Q: The target is a GatB/YqeY domain-containing protein from Campylobacterota.

Target sequence: MTITELKKMMIKAKKEDKTKANALMMLVDTAQKLAKEKNEEVTEKHIIEAAKKLAKMAKESIEAGMEEAKKELAIYEEFLPKMLNEEETKKVIEEIINEIGGKNIGEIMKRLKQRGDVDLGLANKIIKSI

Starting minibinder sequence: SREQRERDERIVRETDAEIDRAYEKYRGNGPADYFQEARQRILAKGGAPAAVQVLREHMRRYNGRQ

Predicted complex (target, then binder):
């Protein structure tokens, strides 16, 4: 996904879906600011980072009772890496345990964090159950 | 009810003023910081539907200026 493709999606959404258009406008601007802070050109990594930040805000909004944020969250989640499910997460945890030769929770969590596609709360729950 | 209408009207006035101040604070800096602060102000009010509608109107006006 390029920034140009994202901007095209935003323009199309202005005609069809104002909530989506606003969400995409926020995504474009956030990605541009993240890249500017690092003195970089906007790339997919910045779009993904922006989507993560905006998804977190949407989740907080939902928890505070803002039902409208559910649609925003769904939109931002389309730009995130596909997260491992519980079975896939367990498999990765078991592989890490095998690699390091033990159940060092701190080292396991560090490696899971480096992957970027693991729900760390889910992972912690899994580690405690095995 | 009358009490609910009066509460909603107060929320609308306060939210509108807060979002206008955020606009001026981030003027010329694109939409993300402005709307993120605006969102935080609405969350401080418990995500009240009246406040959410004010934000939607400000976002609509912002998009119309693009």
């Amino acid at each position: 996904m390029t920034i140009t493709e994202l901007k095209k999606m935003m323009i199309k959404a202005k005609k069809e879906d104002k909530t989506k258009a606003n969400a995409l406008m926020m995504l474009v601007d956030t990605a541009q600011k993240l890249a500017k802070e690092k003195n970089e050109e906007v790339t997919e990594k910045h779009i993904i980072e922006a989507a993560k930040k905006l998804a977190k805000m949407a989740k907080e909004s939902i928890e505070a009772g803002m039902e409208e944020a559910k649609k925003e969250l769904a939109i931002y989640e389309e730009f995130l890496p596909k997260m491992l499910n519980e079975e896939e997460t367990k498999k990765v945890i078991e592989e890490i345990i095998n690699e390091i030769g033990g159940k060092n929770i701190g080292e396991i969590m560090k490696r899971l964090k480096q992957r970027g596609d693991v729900d760390l709360g889910l992972a912690n729950k899994i580690i405690k159950s095995i | 009810s009358r009490e609910q209408r009066e509460r909603d009207e107060r929320i609308v006035r306060e939210t509108d003023a807060e979002i206008d101040r955020a606009y001026e604070k981030y003027r010329g800096n694109g939409p993300a910081d402005y709307f993120q602060e605006a969102r935080q102000r609405i969350l401080a009010k418990g995500g009240a539907p009246a406040a959410v509608q004010v934000l939607r109107e400000h976002m609509r006006r912002y998009n119309g200026r693009q």

A: All structures here are computer models, and the effects on binding are predicted from them rather than measured.

Q: What happens in the first step, with P31R and D33E together in the binder's second helix?

A: The pair is predicted to be severely damaging. In the starting design, binder P31 rests against target M25 and D29, and binder D33 forms a salt bridge with target K33. The variant cannot be placed reliably on the target, so its contacts are unknown, and this step cannot divide the blame. The start remains the best design so far.

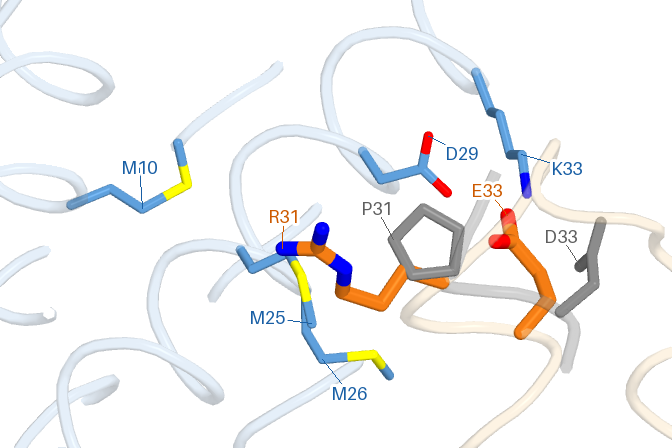
P31R and D33E, overlaid on the earlier design's pose, with old side chains in gray, new ones in orange, and target M10, M25, M26, D29 and K33 in blue. In every panel, a dashed line is a polar contact in that particular model; the text counts only contacts that most of the models share.

Q: What about I42Q, further along that helix?

A: It is predicted to be strongly damaging and is dropped. Binder I42 has no lasting contact with the target, yet with glutamine no dependable binding arrangement emerges. Contacts do not explain this, though the hydrophobic isoleucine may support the binder's own fold.

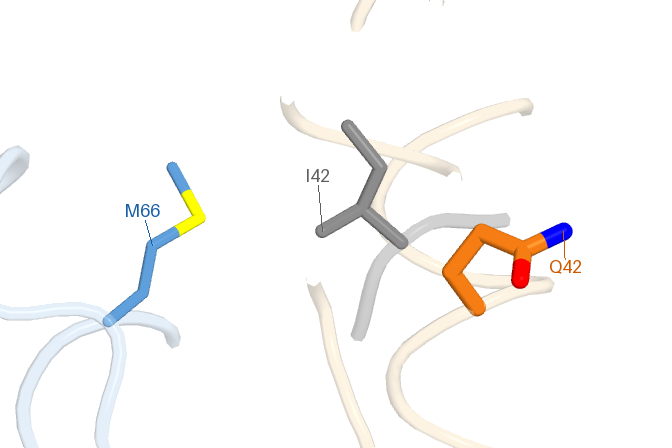
The I42Q substitution, shown with target M66.

Q: How does D33E fare alone?

A: This substitution is predicted to be damaging, so aspartate stays. Binder D33 lies against target K33 and pairs with its charge, while the glutamate variant's placement is uncertain. Both side chains are negative, which suggests that length matters as well as charge.

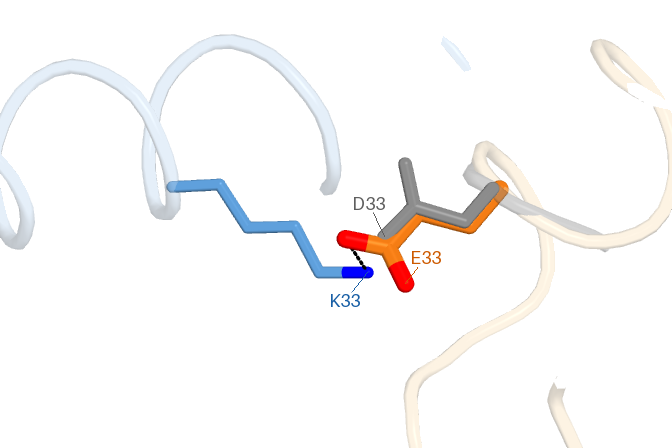
D33E on the binder, beside target K33.

Q: And R60N, in the third helix?

A: R60N is predicted to be highly advantageous. Binder R60 has no stable partner on the target, whereas N60 touches target K18 and hydrogen-bonds to target N22. A short, neutral amide probably suits a spot beside a lysine better than a long, positive arginine does.

Elsewhere, binder L43 gains contact with target A64, binder M59 reaches target M26, and binder N63 adds a backbone hydrogen bond to target K14. The backbone bond from binder N29 to target K33 is lost. This variant becomes the best design so far.

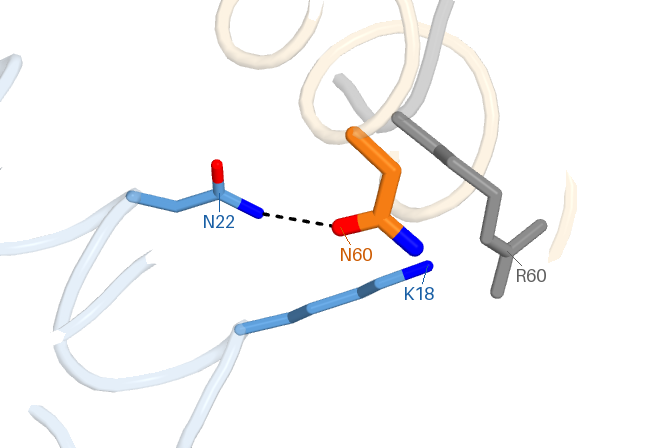
R60N with target K18 and N22.

Q: With N60 in place, what does P31I do?

A: The prediction is that it is very damaging, and proline is retained. Binder P31 fits against target M25 and D29, but the isoleucine variant finds no convincing position on the target. Isoleucine is also nonpolar, so the important feature may be proline's compact ring, which restrains the backbone where the helix begins.

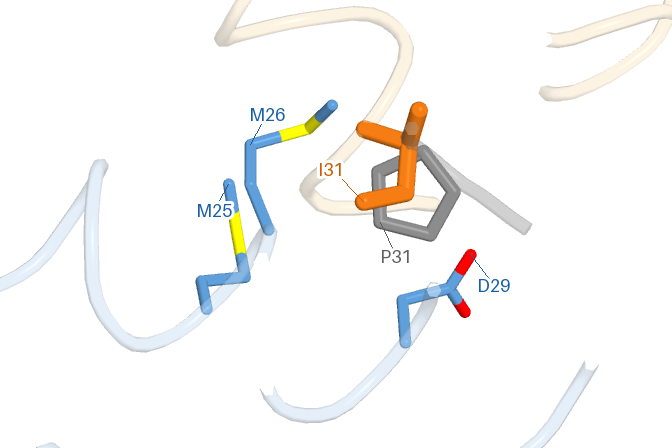
P31I near target M25, M26 and D29.

Q: Suppose position 60 changes again, with N60H?

A: That is predicted to be damaging. Histidine still touches target K18 but loses the hydrogen bond to target N22, and added packing between binder R56 and target E68 does not make up the difference. The ring presumably cannot place a polar atom where the smaller amide does. N60 stays.

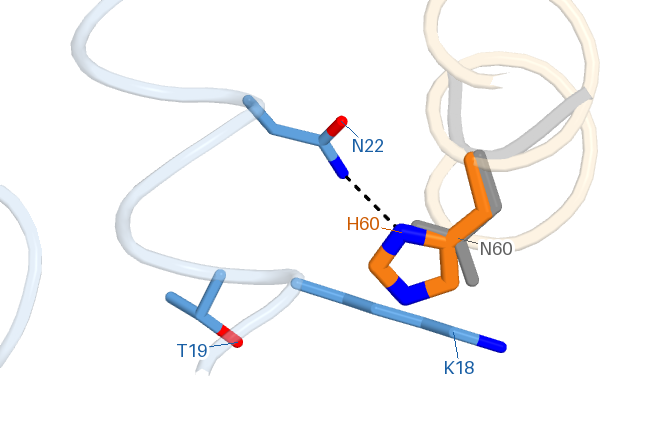
N60H alongside target K18, T19 and N22.

Q: What comes of R56H, a turn earlier in the third helix?

A: It is predicted to be tolerated, with essentially no change. The salt bridge from binder R56 to target E68 gives way to histidine packing against the same glutamate, and binder V52 loses touch with target M66. The charge pair therefore seems replaceable, but the substitution is not carried forward.

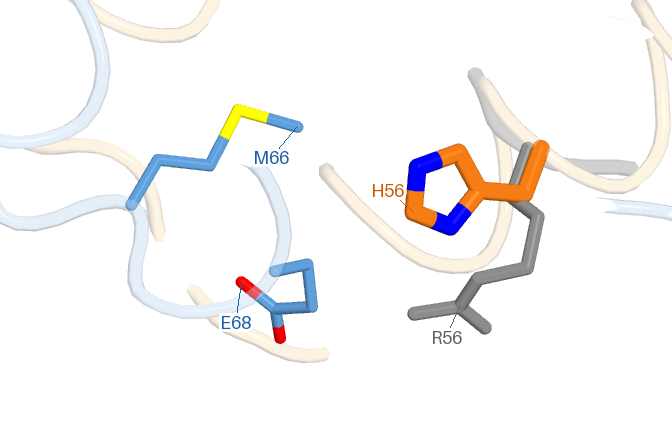
R56H with target M66 and E68.

Q: How does the second helix take R39K?

A: Lysine is predicted to be damaging here. Binder R39 lies against target M57 and M66, hydrogen-bonds to target S61 and forms a salt bridge with target E72. Lysine preserves the M66 contact and the salt bridge but misses M57 and S61. Arginine's broad, flat guanidinium group likely serves these neighbors together in a way a small amine cannot, and it is kept.

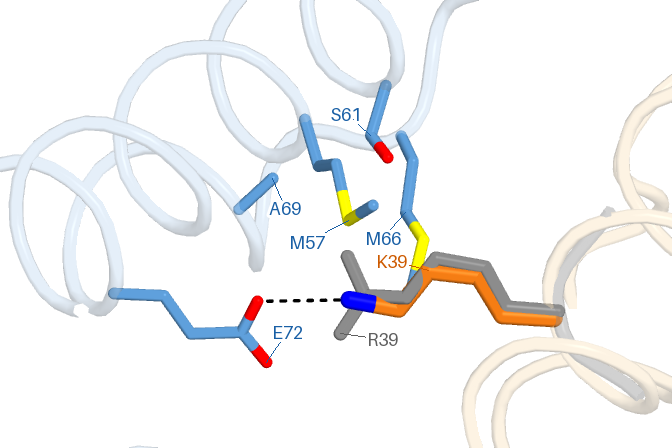
R39K among target M57, S61, M66, A69 and E72.

Q: The next step combines Q4R in the first helix with N63F in the third. What is the result?

A: Together they are predicted to be strongly damaging, and neither is kept. Binder position 4 has no persistent target contact before or after. Binder N63 packs against target K14 and M25 and hydrogen-bonds to target N22 and the A21 backbone, besides its backbone bond to K14. Phenylalanine makes none of those bonds and leans on target N22, M25 and M26.

Binder P31, F35 and Y62 also lose target M25, while binder Q66 picks it up and binder Q40 meets target M57. The missing hydrogen bonds are a plausible cause, although neither substitution is isolated.

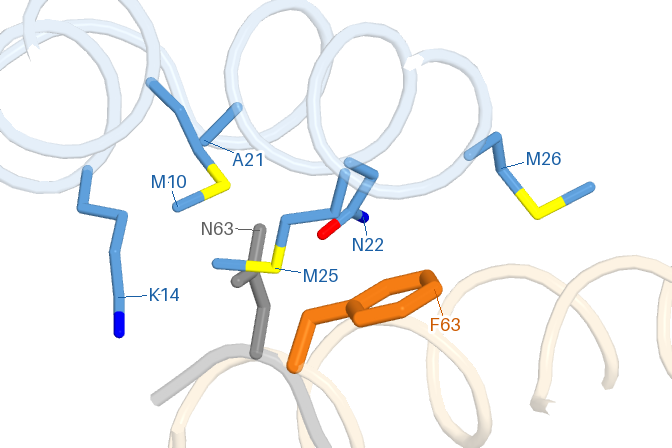
N63F with target M10, K14, A21, N22, M25 and M26.

Q: What about M59N, also in the third helix?

A: This one is predicted to be highly damaging, so methionine remains. Binder M59 spans target N22 and M26, whereas asparagine only grazes N22. Binder N60 also loses its hold on target K18 and N22, and binder L43 leaves target A64, though binder N29 regains its backbone bond to target K33. The long, nonpolar methionine may both fill space and keep its neighbor in position.

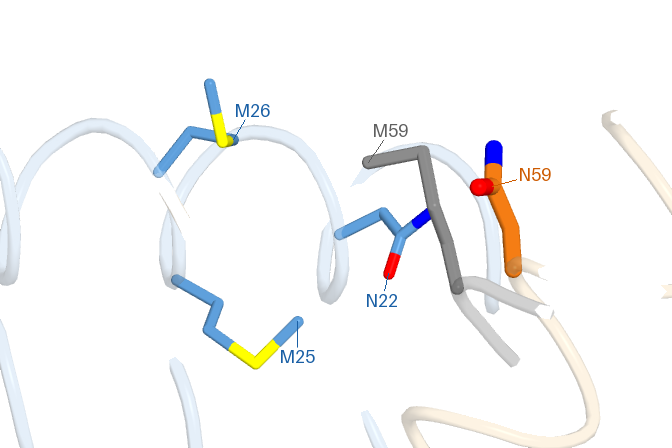
M59N facing target N22, M25 and M26.

Q: Back at position 39, how does R39M do?

A: It is predicted to be severely damaging and is set aside. No reliable bound arrangement replaces the one in which binder R39 engages target M57, S61, M66 and E72. Methionine offers length but no charge, so the larger penalty compared with lysine suggests that the salt bridge matters.

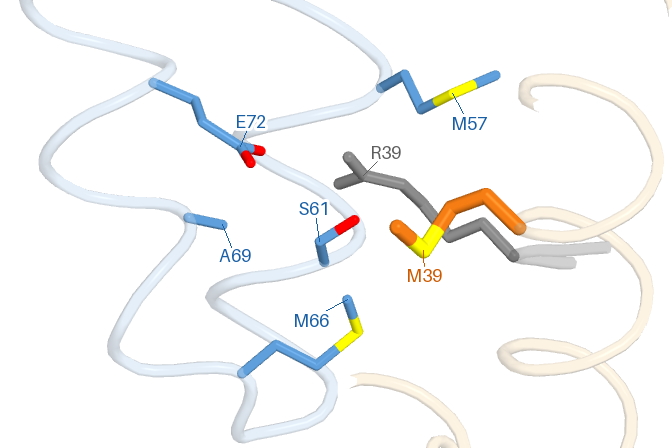
R39M with target M57, S61, M66, A69 and E72.

Q: And N63W?

A: Tryptophan is predicted to be damaging, and binder N63 stays. The large ring covers target M10, K14, A21 and M25 and still hydrogen-bonds to target N22, but the bonds to K14 and the A21 backbone disappear. Binder N60 slips off target K18, while binder N29 recovers its backbone bond to target K33. Broader packing apparently does not repay the loss of asparagine's polar fit.

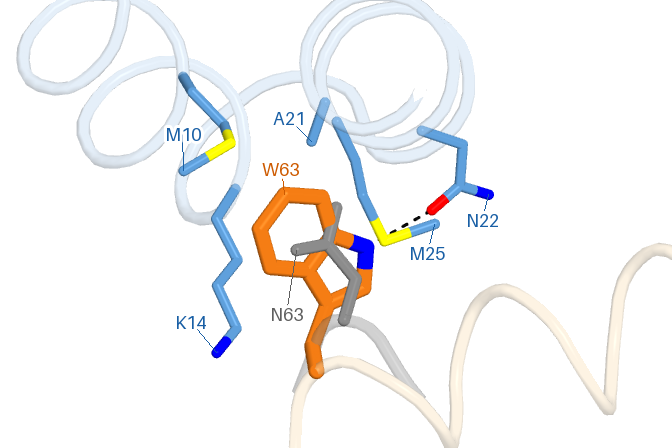
N63W beside target M10, K14, A21, N22 and M25.

Q: What does R56M do?

A: R56M is predicted to be advantageous. Methionine gives up the salt bridge with target E68 and lies against that residue instead, and binder V52 now touches E68 too. Histidine also packs there without any benefit, so a flexible, nonpolar chain may simply fit better along the glutamate's carbon atoms. The best design so far now carries R60N and R56M.

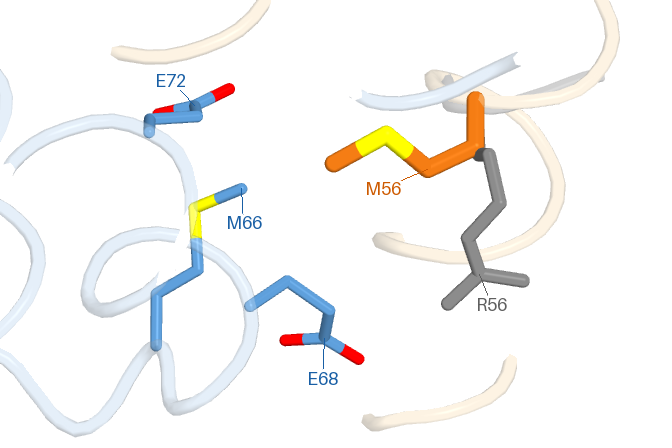
R56M near target M66, E68 and E72.

Q: What follows from F35L in the second helix, together with G47V in the loop after it?

A: The combination is predicted to be advantageous, and both join the best design so far. Binder F35 touches target M25 and M26, while leucine keeps only M26. Binder G47 has no regular contact, but valine nestles against target A64, G65 and M66. Binder N29 regains its backbone bond to target K33, as binder M59 and N60 lose their packing with target M26 and K18, respectively.

Valine's added nonpolar surface could account for the gain, but neither substitution appears alone, so the credit belongs to the pair.

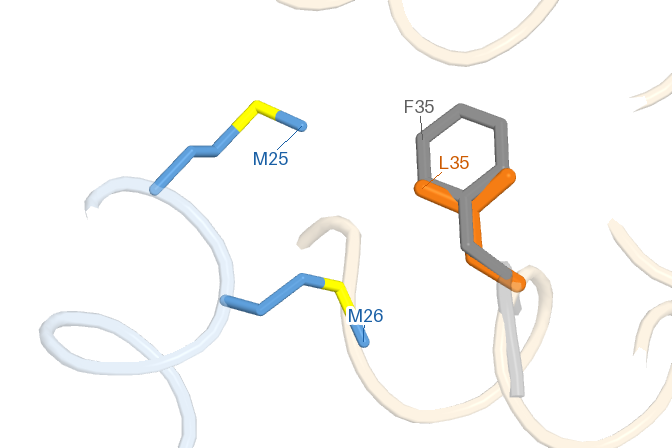
F35L with target M25 and M26.

Q: How about Q36M, in the second helix?

A: It is predicted to be tolerated, leaving things about level, and is not adopted. Glutamine and methionine both sit against target M26 and M57, which suggests that their similar reach matters more than polarity. Binder M59 recovers target M26, while binder N29 loses its backbone bond to target K33.

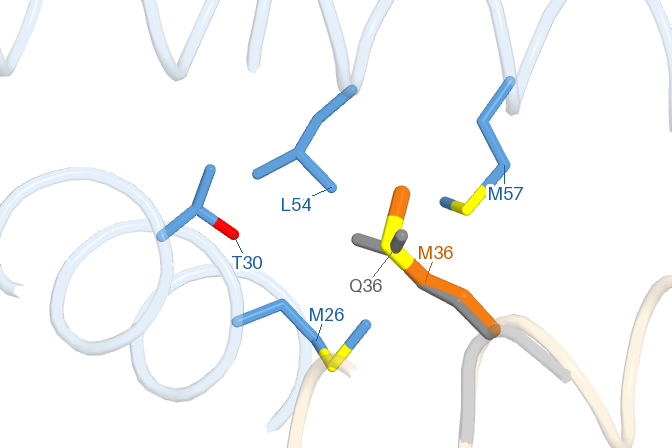
Q36M among target M26, T30, L54 and M57.

Q: What is the effect of L55R, in the third helix?

A: It is predicted to be very damaging, so leucine stays. Binder L55 only brushes target M66, yet the arginine variant has no trustworthy placement. So slight a contact does not explain the result; a long, charged side chain may be hard to accommodate in the leucine's space.

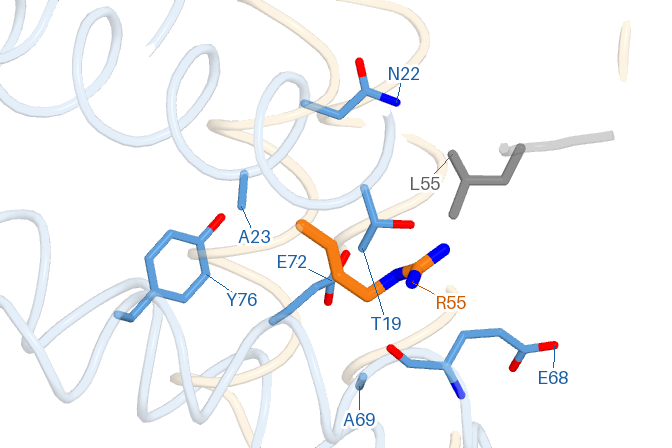
L55R, overlaid on the earlier design's pose, with target T19, N22, A23, E68, A69, E72 and Y76.

Q: And D33K, in the second helix?

A: Reversing this charge is predicted to be strongly damaging, and aspartate is kept. Binder D33 forms a salt bridge with target K33, whereas the variant settles into no clear binding position. Repulsion between the lysines is a reasonable inference, and their length may add to the problem, given the glutamate result.

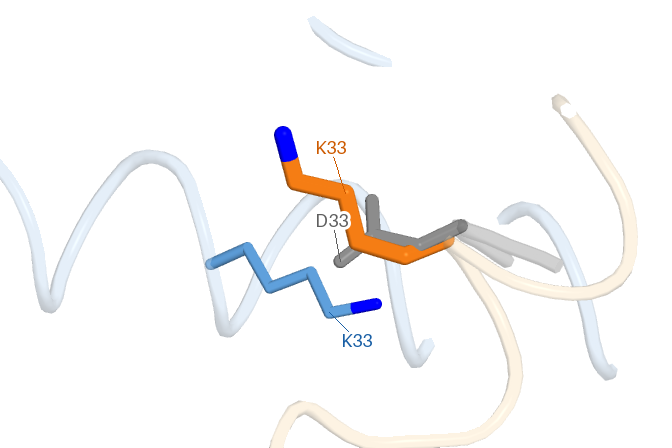
D33K on the binder, overlaid on the earlier design's pose, with target K33.

Q: What happens with R39D?

A: Aspartate is predicted to be severely damaging, and binder R39 remains. The variant cannot be positioned with confidence. A short, negative side chain would probably fail to reach target M57, S61 and M66, and could repel target E72, which arginine attracts.

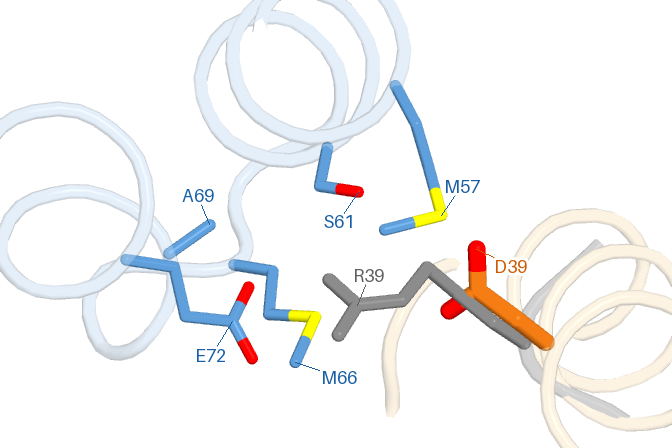
R39D, overlaid on the earlier design's pose, with target M57, S61, M66, A69 and E72.

Q: How does N29S fare, in the loop before the second helix?

A: Serine is predicted to be tolerated, with no clear difference, and is not carried forward. Binder N29 makes a backbone hydrogen bond to target K33. In the variant, binder S29 hydrogen-bonds to that lysine and binder G30 adds a backbone bond, so the loop seems to have comparable ways of holding it.

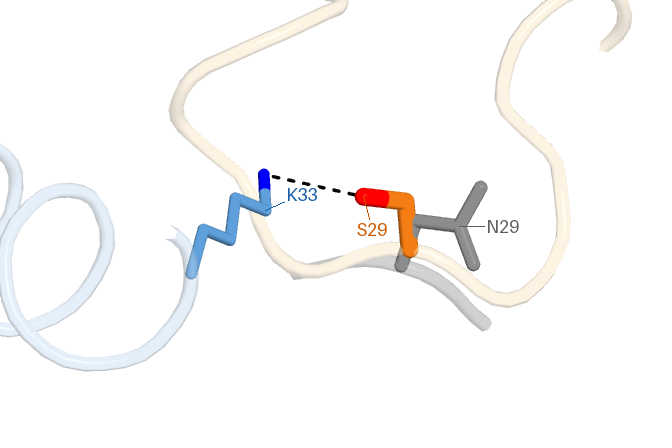
N29S next to target K33.

Q: Which design is best overall?

A: It is the one carrying F35L, G47V, R56M and R60N. Together these are predicted to be highly advantageous relative to the start, and the interface is modelled with confidence.

Final sequence: SREQRERDERIVRETDAEIDRAYEKYRGNGPADYLQEARQRILAKGVAPAAVQVLMEHMNRYNGRQ

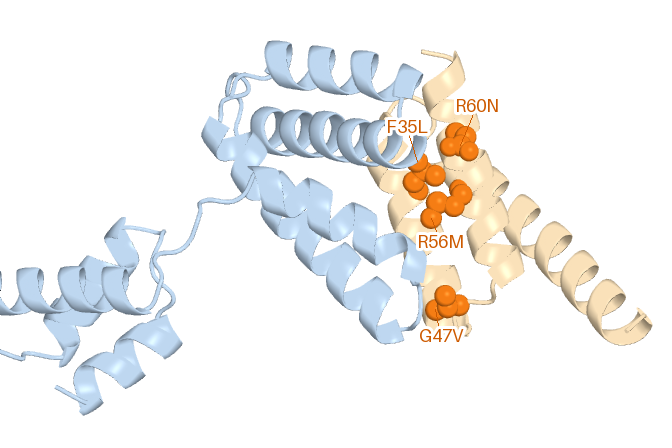
The whole final complex, with the target in pale blue, the binder in pale orange, and side chains that differ from the start as orange spheres.

Q: What does this target want from a binder?

A: In the binder's second helix, the predictions favor arginine at 39, which combines packing on target M57 and M66 with polar bonds to target S61 and E72. They also favor proline at 31 against target M25 and D29, and a short acidic residue at 33 facing target K33.

In the third helix, they favor small amides at 60 and 63 for hydrogen bonding around target N22, with methionine at 59 beside that residue and methionine at 56 against target E68. Leucine at 35 on target M26 and valine at 47 on target A64, G65 and M66 are favored as a pair. Binder positions 29 and 36 allow some latitude, accepting serine and methionine, respectively.

The predictions argue against replacing binder P31 or R39, even with lysine at 39, and against lengthening binder D33 or reversing its charge. They also disfavor aromatic rings at 60 and 63, a short polar side chain at 59, and polar or charged replacements for binder I42 and L55, however little those residues touch the target.